The starting design is a nanobody (VHH) whose three loops all reach one patch of L-2,4-diaminobutyric acid acetyltransferase from Streptomyces regalis, an enzyme of ectoine biosynthesis. Both chains are numbered sequentially as shown.

Target: MKARLRHPHVQDGAAVWGLARDVGLADLDPSYSYLMWCRDFAATSVVARPTDGGAPLGFVTGYRRPEAADTLFVRQVAVARAARDQGLELAMLEWLAGNVPDLRYVETTVTPDDEPAARLFSAFAAANHGQPHRHALFAPDQFPDSHEPEILFRIRL
Starting nanobody: QVQLVESGGGVVQTGDSLMLSCTVSGHTSDIDRMGWFRQTPRKQREFVAAIYVDDGNTIYGNSVKGRFTVSRDNAKNMVYLRMNSLKPEDTAVYFCAVELEVDLGPSGPEIKRYWGQGTQVTVSS

Structure prediction before any mutation:
């Protein structure tokens, strides 16, 4: 199938939230958050849609780090069941790397048990001729609730 | 499979206007967007402007908003960049580019972007 990868608009927020809910993201945010992602962070996010204008096939939300303007932080990656196993997650990350100006790094956090995320970002790093630099970013004792540590994956472009 | 030929570059004075043209040929049915990048010797290519084929929406780099306008002629498969209020900082090689719709399949998706040869724009003080 053919897809169009584009920065979102605020009008995409409801559909992006629906996709995040439907695929069962563990850290699903309130729908308000996806409106904010699609409005204020559109330039650092991407939505994939079928060319016939149907529901989203996938998305990445991210932001340029305020204290490191050459760094894109990836918040969430999601792909619809109908588009799974076609490399769309990697394509969206590569699209962002080519469509967000002045980046040198892509970062994300991964919990230790999230093997699919670790594989995705390792594949992204390999596509950029490297490996992720990893270190603990947020320890469990920084969270007021029960939470696994978050490991930073930092990838040079 | 897509060929791009730019024209319209040259030497102009600060404050002048210039229009670049790009003829797009070959397999054009899968084009998602058409646009312009520029490059100076010290920098990576900088995004300038693009226009989406399906709905005509435009996007601009921050350094050119309000001064440059991208447009296209569907009938002639042409994309244009009108550059107004030119500054010495706009001096660069300008490249036409197209990006195709992404094919999803067992071999994985492929992002395809094609470039023209570039045309020099030089803005004198």
């Amino acid at each position: 199938m053919k897809a169009r990868l584009r920065h979102p608009h605020v009008q995409d927020g409801a559909a992006v939230w629906g996709l995040a809910r439907d695929v069962g993201l563990a850290d699903l945010d309130p729908s308000y958050s996806y409106l904010m992602w699609c409005r204020d962070f559109a330039a650092t996010s991407v939505v994939a849609r079928p060319t016939d204008g149907g529901a989203p096939l996938g998305f990445v939300t991210g932001y340029r780090r305020p204290e490191a303007a050459d760094t894109l932080f990836v918040r969430q990656v999601a792909v619809a069941r109908a588009a799974r196993d076609q490399g769309l997650e990697l394509a969206m990350l590569e699209w962002l790397a080519g469509n967000v100006p002045d980046l040198r790094y892509v970062e994300t956090t991964v919990t230790p048990d999230d093997e699919p995320a670790a594989r995705l970002f390792s594949a992204f790093a390999a596509a950029n001729h490297g490996q992720p630099h990893r270190h603990a970013l947020f320890a469990p004792d920084q969270f007021p609730d029960s939470h696994e540590p978050e490991i930073l994956f930092r990838i040079r472009l | 499979q897509v060929q791009l030929v730019e024209s319209g570059g040259g030497v102009v004075q600060t404050g002048d206007s210039l229009m670049l043209s790009c003829t797009v040929s070959g397999h054009t049915s899968d084009i998602d967007r058409m646009g312009w990048f520029r490059q100076t010797p010290r920098k990576q290519r900088e995004f300038v402007a693009a226009i989406y084929v399906d709905d005509g929406n435009t996007i601009y780099g921050n350094s050119v908003k309000g001064r440059f306008t991208v447009s296209r002629d569907n009938a002639k498969n042409m994309v244009y960049l009108r550059m107004n209020s030119l500054k010495p900082e706009d001096t660069a090689v300008y490249f036409c580019a197209v990006e195709l719709e992404v094919d999803l399949g067992p071999s994985g998706p492929e992002i395809k972007r094609y470039w023209g040869q570039g045309t020099q724009v030089t803005v004198s003080s």

The patch has two characters. The target's N-terminal strand is strongly basic, with Lys2, Arg4 and Arg6 in a row, and the binder meets it with acids: Asp30 and Asp32 in CDR1, Asp54 in CDR2, and Glu101 and Asp103 in CDR3. Next to it lies a helix and loop surface with Gln86, Ala91, Glu94 and Trp95, where the binder's Pro109 and Ile111 pack. Val102 and Leu104 in CDR3 pair backbone to backbone with the target's Ala3 and Met1. Arg33 and Arg113 hydrogen-bond to the target's Asn99, Glu99 does so to Trp95, and Tyr52 packs on Arg6.

All structures and effects here are computed by a structure prediction model; none has been tested at the bench. Each variant is built on the reference, the best design so far, and replaces it only if it ranks ahead.

Computed D32S + R33P vs. the reference: strongly negative for predicted binding. In CDR1, Asp32 forms salt bridges with the target's Arg4 and Arg6, while Ser32 only packs on Arg4. Arg33 hydrogen-bonds to Asn99, and Pro33 makes no steady contact. Asp54 also loses its salt bridge with Arg4. Probably the uncharged serine is a poor partner for two arginines, though the proline may contribute just as much.

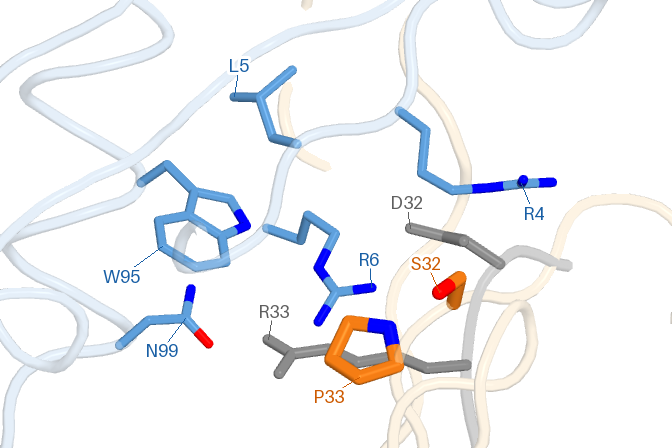
Close-up of D32S + R33P with the target's Arg4, Leu5, Arg6, Trp95 and Asn99; old side chains are gray, new ones orange and target residues blue. The close-ups each come from a single predicted structure, whose polar contacts are dashed; the discussion ignores those that don't recur across predictions.

Following Y52Q + D54W + E101D, the complex with the target is predicted to be far less stable. In the reference, CDR2's Tyr52 packs on the target's Arg6, Asp54 bridges Arg4 and Arg6, and CDR3's Glu101 bridges Arg4 and packs on Thr51. The model cannot place this variant reliably, so there are no new contacts to compare. Swapping Asp54 for a neutral tryptophan removes a charge that suits the arginines, which may be part of the problem.

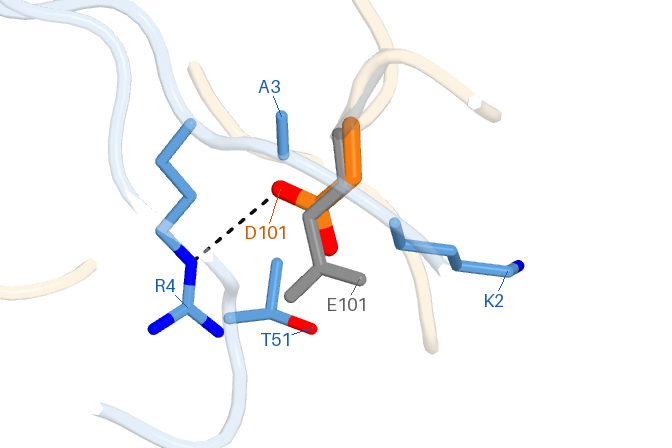
Close-up of the E101D substitution with the target's Lys2, Ala3, Arg4 and Thr51.

Next entry, D30N + P109L + R113A, binder against the target: a large predicted regression from the reference. Asp30 in CDR1 has a salt bridge with the target's Lys2; Asn30 hardly reaches it. In CDR3, Leu109 stays busy, packing on Gln86, Leu88 and Ala91 and adding a backbone pairing with Gln86, but Ala113 drops Arg113's hydrogen bond to Asn99. Asp32 also loses its contacts with Arg4. The likeliest common thread is lost polar and charged contact, which the extra leucine packing doesn't offset.

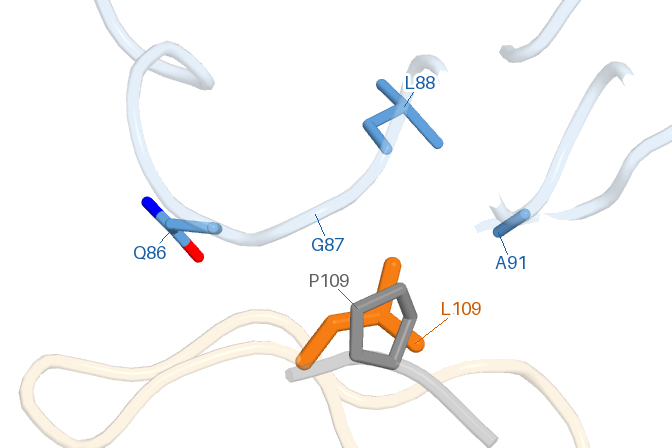
Close-up of the P109L substitution with the target's Gln86, Gly87, Leu88 and Ala91.

Computed D32I + D54V vs. the reference: strongly negative for predicted binding. Asp32 and Asp54, from CDR1 and CDR2, both pack on the target's Arg4 and form salt bridges with Arg4 and Arg6. This variant makes both positions greasy, and its pose is too uncertain to read contacts from. A reasonable inference is that neutral side chains leave the two arginines without their charge partners.

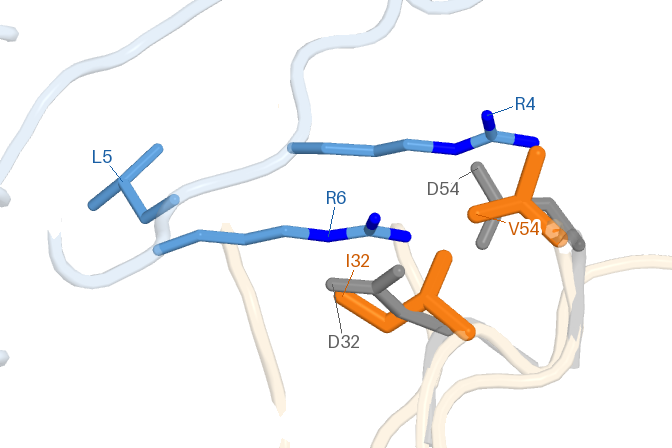
Close-up of D32I + D54V, laid onto the earlier design's pose, with the target's Arg4, Leu5 and Arg6.

Following R33Q + Y52N + D103Y, the complex with the target is predicted to be less stable, by a plain margin. In CDR1, Gln33 only grazes Trp95 and Asn99, where Arg33 had a hydrogen bond to Asn99. Asn52 in CDR2 still packs on Arg6. In CDR3, Tyr103 still packs on Lys2 but lacks the salt bridge of Asp103. Glu101 picks up a salt bridge with Lys2, which evidently doesn't compensate. The lost charge at 103 is a plausible contributor.

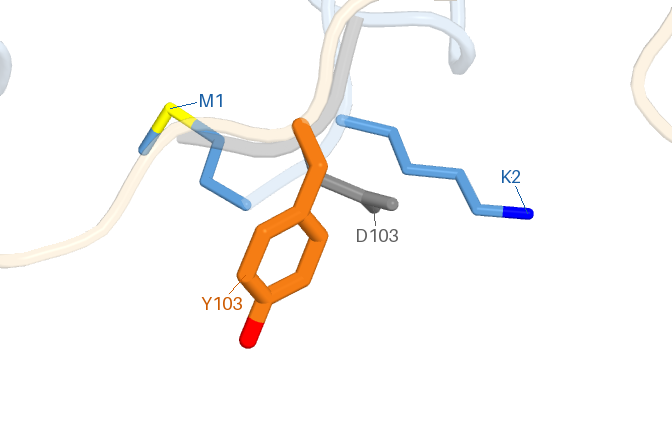
Close-up of the D103Y substitution with the target's Met1 and Lys2.

Next entry, R33L + E99L + V102I, binder against the target: a large predicted regression from the reference. Leu33 and Leu99 make only slight contact with the helix end, where Arg33 hydrogen-bonded to the target's Asn99 and Glu99 to its Trp95. Ile102 keeps the backbone pairing with Ala3 and packs on Ala3 and Leu5, so that position looks intact. Asp32 loses its salt bridge with Arg4. The two leucines can't replace the side-chain hydrogen bonds, which may explain part of the drop.

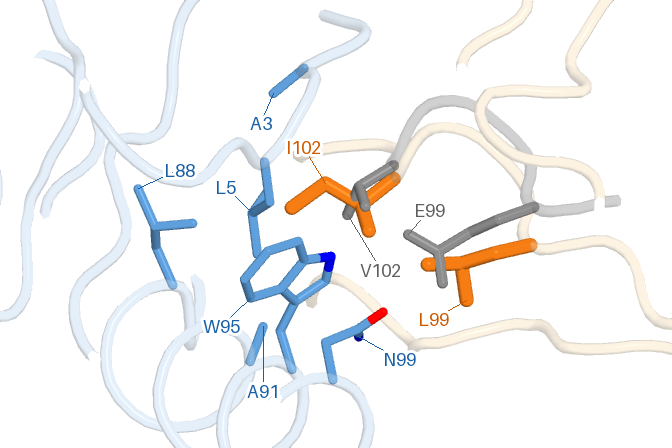
Close-up of V102I + E99L with the target's Ala3, Leu5, Leu88, Ala91, Trp95 and Asn99.

Computed D30A + Y52L vs. the reference: plainly negative for predicted binding. Asp30's salt bridge with the target's Lys2 disappears, since Ala30 makes no steady contact at all. In CDR2, Leu52 packs on Arg6 just as Tyr52 did, and Arg33 newly packs on Trp95. The missing charge at position 30 is the visible loss, although the tyrosine-to-leucine change can't be ruled out as a cause.

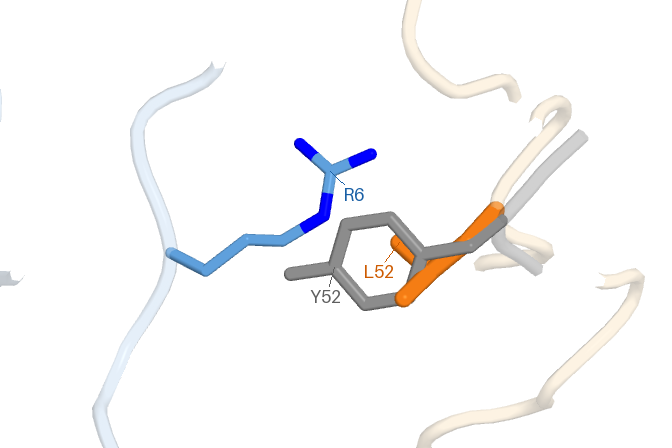
Close-up of the Y52L substitution with the target's Arg6.

Following L104I + P109A, the complex with the target is predicted to be more stable, by a plain margin. Both positions are in CDR3. Ile104 keeps the backbone pairing with Met1 and the packing on Met1 and Ala3, and now also packs on the target's Gln86 and Leu88. Ala109 gives up Pro109's packing on Gln86, Gly87 and Ala91 but gains a backbone pairing with Gln86. Alanine's backbone can donate a hydrogen bond that proline's cannot, which may help here. Both substitutions are carried forward together, so neither can be credited alone.

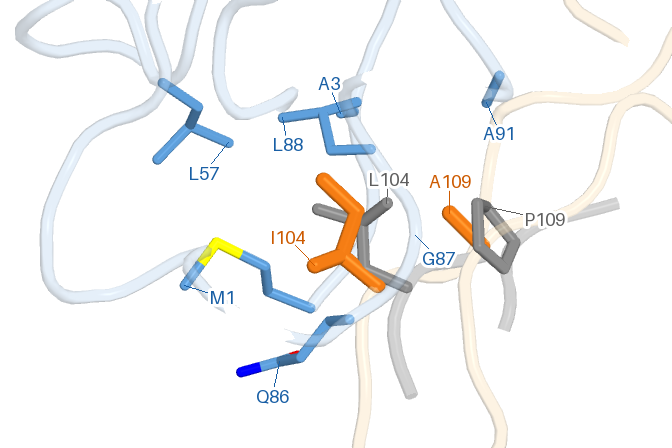
Close-up of L104I + P109A with the target's Met1, Ala3, Leu57, Gln86, Gly87, Leu88 and Ala91.

Next entry, Y52D + I111L, binder against the target: predicted to be about level with the reference. Asp52 in CDR2 still packs on the target's Arg6 and adds a salt bridge to it. In CDR3, Ile111 packs on Ala91 and Trp95, whereas Leu111 packs on Glu94 and Trp95. Arg33 also gains packing on Trp95 and Asn99. The contacts don't explain why these gains add nothing overall. The reference keeps Tyr52 and Ile111.

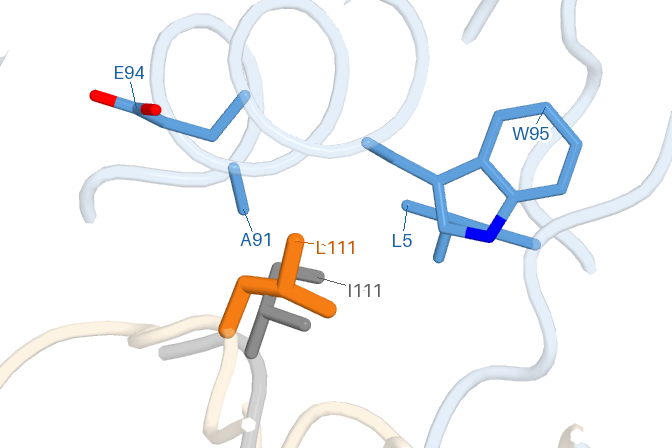
Close-up of the I111L substitution with the target's Leu5, Ala91, Glu94 and Trp95.

Computed V102Y + I104Y + G105Y vs. the reference: strongly negative for predicted binding. These neighbours form the CDR3 stretch that runs along the target: Val102 pairs with Ala3 and packs on Leu5, Ile104 pairs with Met1 and packs on four residues, and the backbone of Gly105 hydrogen-bonds to Gln86. With three tyrosines, no dependable pose emerges. Three bulky rings in a row are probably too large for such a closely packed stretch.

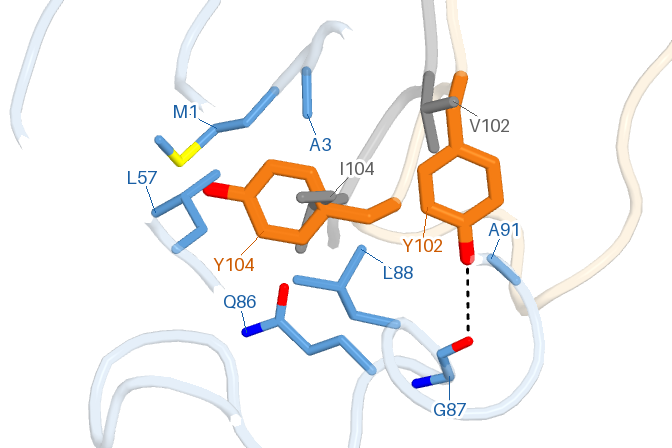
Close-up of I104Y + V102Y with the target's Met1, Ala3, Leu57, Gln86, Gly87, Leu88 and Ala91.

Following E99L + E101L + I104L, the complex with the target is predicted to be more stable, again plainly. All three are in CDR3. Position 99 only grazes Trp95 and Asn99 before and after. Leu101 gives up Glu101's salt bridge with the target's Arg4 but packs on Lys2, Arg4 and Thr51. Leu104 keeps every contact Ile104 had, and Ile111 adds packing on Glu94. The broader packing of Leu101 is the clearest change, though the variant doesn't isolate it. All three leucines join the reference, along with Ala109.

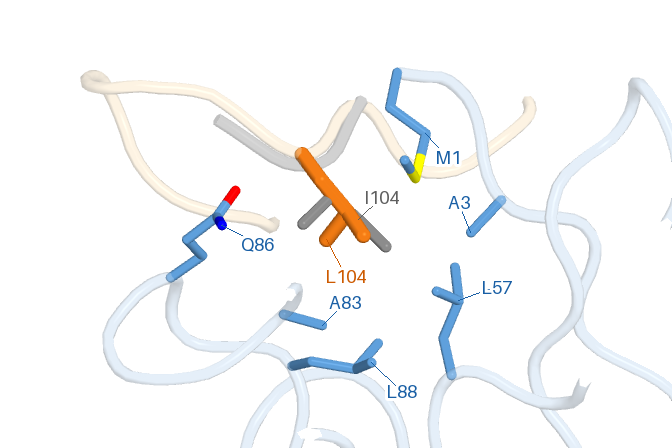
Close-up of the I104L substitution with the target's Met1, Ala3, Leu57, Ala83, Gln86 and Leu88.

Next entry, L101Y + D103L + R113Y, binder against the target: a large predicted regression from the reference. Tyr101 packs only on Lys2, losing Arg4 and Thr51. Leu103 grazes Met1 and Lys2, where Asp103 had a salt bridge with Lys2. Tyr113 does gain a hydrogen bond to Asn99, but Asp54 loses its contacts with Arg4. The uncharged leucine opposite a lysine is a likely weak point, on top of the reduced packing at 101.

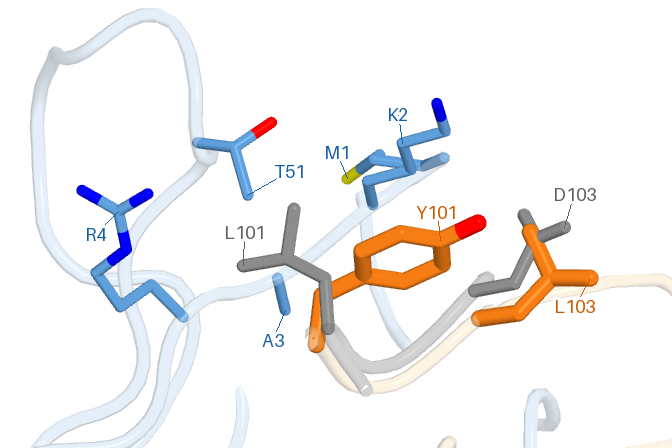
Close-up of L101Y + D103L with the target's Met1, Lys2, Ala3, Arg4 and Thr51.

Computed R33Y + L101E vs. the reference: strongly negative for predicted binding. Tyr33 keeps the hydrogen bond to the target's Asn99 and packs on it too. Glu101 regains a salt bridge with Arg4 while packing on Lys2 and Thr51. Locally, both look good. Elsewhere, Asp32 loses its salt bridge with Arg4, and the binder's Glu46 ends up near the target's Asp102, a like-charge pair. Those side effects may matter, but the contacts don't account for so large a drop.

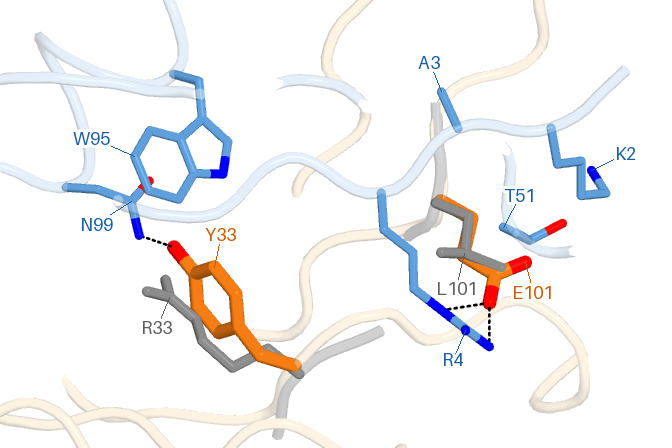
Close-up of L101E + R33Y with the target's Lys2, Ala3, Arg4, Thr51, Trp95 and Asn99.

Following D30F + D103S + L104V, the complex with the target is predicted to be far less stable. Phe30 packs on Lys2 without a salt bridge, and Ser103 offers the same lysine a hydrogen bond in place of one. Val104 keeps the backbone pairing with Met1 but packs only on Gln86, losing Met1, Ala3 and Leu88. The whole pose shifts as well. Two acids lost around one lysine, plus a smaller side chain at 104, would fit the result.

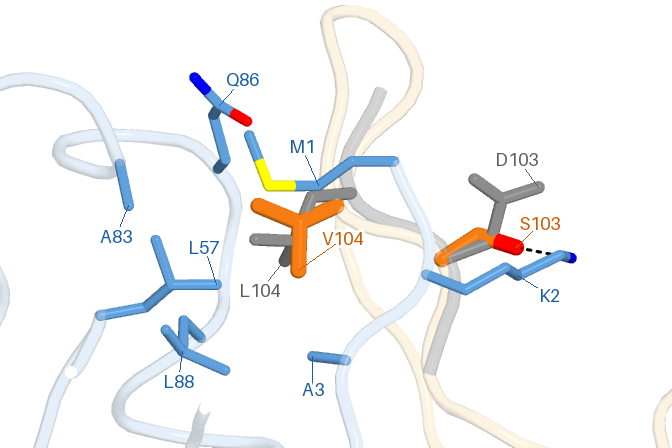
Close-up of L104V + D103S with the target's Met1, Lys2, Ala3, Leu57, Ala83, Gln86 and Leu88.

Next entry, Y52G + D103Y + G105D, binder against the target: a plain predicted regression from the reference. Gly52 scarcely meets the target's Arg6, having no side chain to pack with. Tyr103 packs on Lys2 but again has no salt bridge, and Asp105 all but loses the backbone hydrogen bond Gly105 made to Gln86. Asp55 gains a salt bridge with Arg6, yet Arg33 drops Asn99 and sits near Arg6, where like charges should repel.

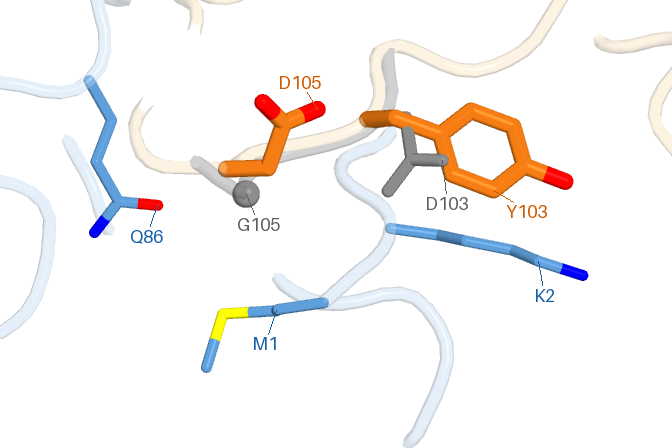
Close-up of D103Y + G105D with the target's Met1, Lys2 and Gln86.

Computed D32Y + A109V + I111S vs. the reference: strongly negative for predicted binding. Tyr32 is well occupied, packing on the target's Arg4 and Leu5 and hydrogen-bonding to Leu5's backbone and to Trp95, but Asp32's two salt bridges are gone. Val109 loses the backbone pairing with Gln86, and Ser111 only brushes Ala91, where Ile111 packed on Ala91, Glu94 and Trp95. Serine is small and polar, so lost greasy packing at 111 is one likely factor among several.

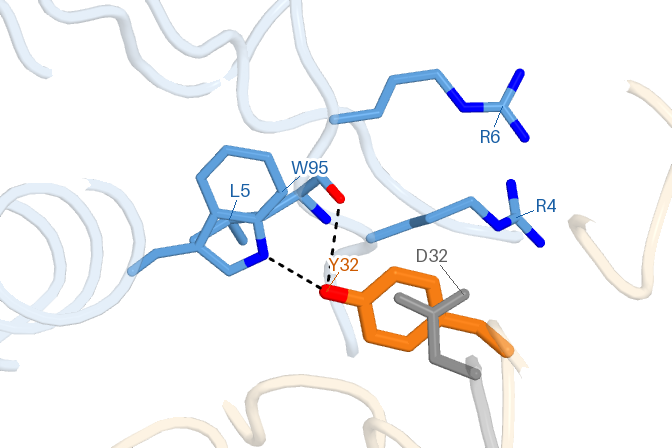
Close-up of the D32Y substitution with the target's Arg4, Leu5, Arg6 and Trp95.

Following Y52K + I111F, the complex with the target is predicted to be far less stable. Tyr52 packs on the target's Arg6, and Ile111 on Ala91, Glu94 and Trp95; the variant has no pose solid enough to show what replaces them. Lysine facing Arg6 puts two positive charges together, which is a plausible objection, while the larger phenylalanine may not fit where isoleucine does.

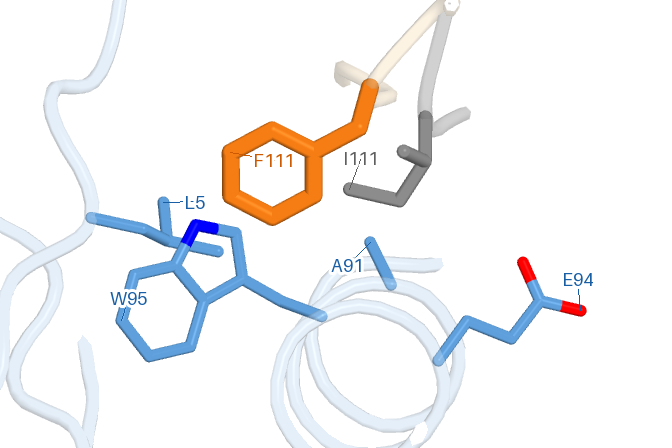
Close-up of the I111F substitution, laid onto the earlier design's pose, with the target's Leu5, Ala91, Glu94 and Trp95.

Next entry, D32R + Y52N, binder against the target: a large predicted regression from the reference. Asp32 holds salt bridges with the target's Arg4 and Arg6, and Tyr52 packs on Arg6. Once more the model settles on no reliable arrangement. Arg32 reverses the charge directly opposite two arginines, so repulsion is the natural suspect.

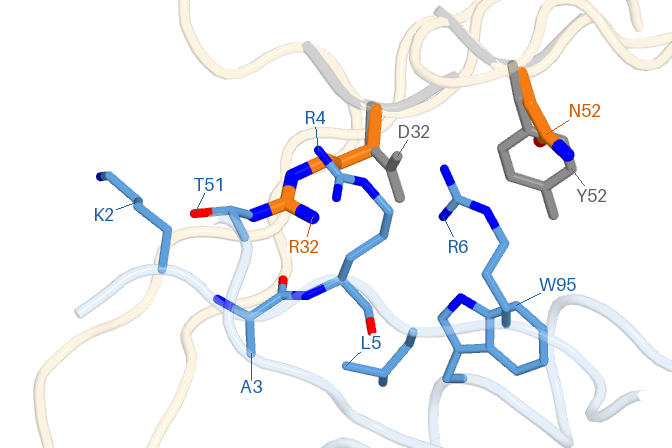
Close-up of D32R + Y52N, laid onto the earlier design's pose, with the target's Lys2, Ala3, Arg4, Leu5, Arg6, Thr51 and Trp95.

The overall best is therefore the reference set by E99L + E101L + I104L on top of P109A. Position 104 is back to its original leucine, so the net differences from the start are E99L, E101L and P109A.

Final design: QVQLVESGGGVVQTGDSLMLSCTVSGHTSDIDRMGWFRQTPRKQREFVAAIYVDDGNTIYGNSVKGRFTVSRDNAKNMVYLRMNSLKPEDTAVYFCAVLLLVDLGPSGAEIKRYWGQGTQVTVSS

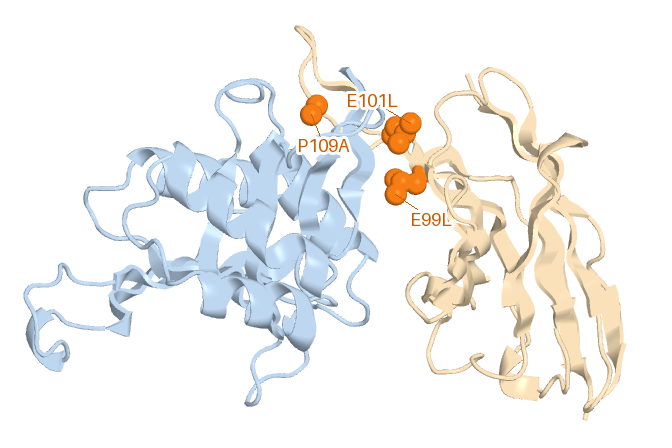
The whole final complex, with the target in pale blue, the binder in pale orange and the side chains that differ from the start as orange spheres.

So what does this target want? Every variant combines substitutions, so read these as what the predictions favor, not as isolated effects.

First, keep acids facing the basic strand. Asp30 and Asp103 serve Lys2, while Asp32 and Asp54 serve Arg4 and Arg6. Every variant that replaces any of them ranks lower, whether the newcomer is polar, greasy, aromatic or, at 32, basic. Position 101 is the exception: leucine sits in the best design, and the variants carrying Asp, Tyr or a restored Glu there all fall well behind.

Second, keep the CDR3 stretch slim and its backbone pairings intact. Val102 and Leu104 pair with Ala3 and Met1. Leucine or isoleucine at 104 appears in improved designs, while valine packs less and tyrosine comes with an unreliable pose. Gly105 and Ala109 both meet Gln86 through the backbone, and bulkier replacements at either place appear only in losing variants.

Third, give the Ala91, Glu94 and Trp95 surface a mid-sized greasy side chain. Ile111 does this, leucine looks tolerable, and serine and phenylalanine both come with large losses. Arg33 is worth keeping for its hydrogen bond to Asn99, since no replacement there has ranked well, though always in company.

Position 52 seems the most forgiving: aspartate holds level alongside I111L. Avoid lysine there, and avoid adding positive charge anywhere near Arg4 and Arg6.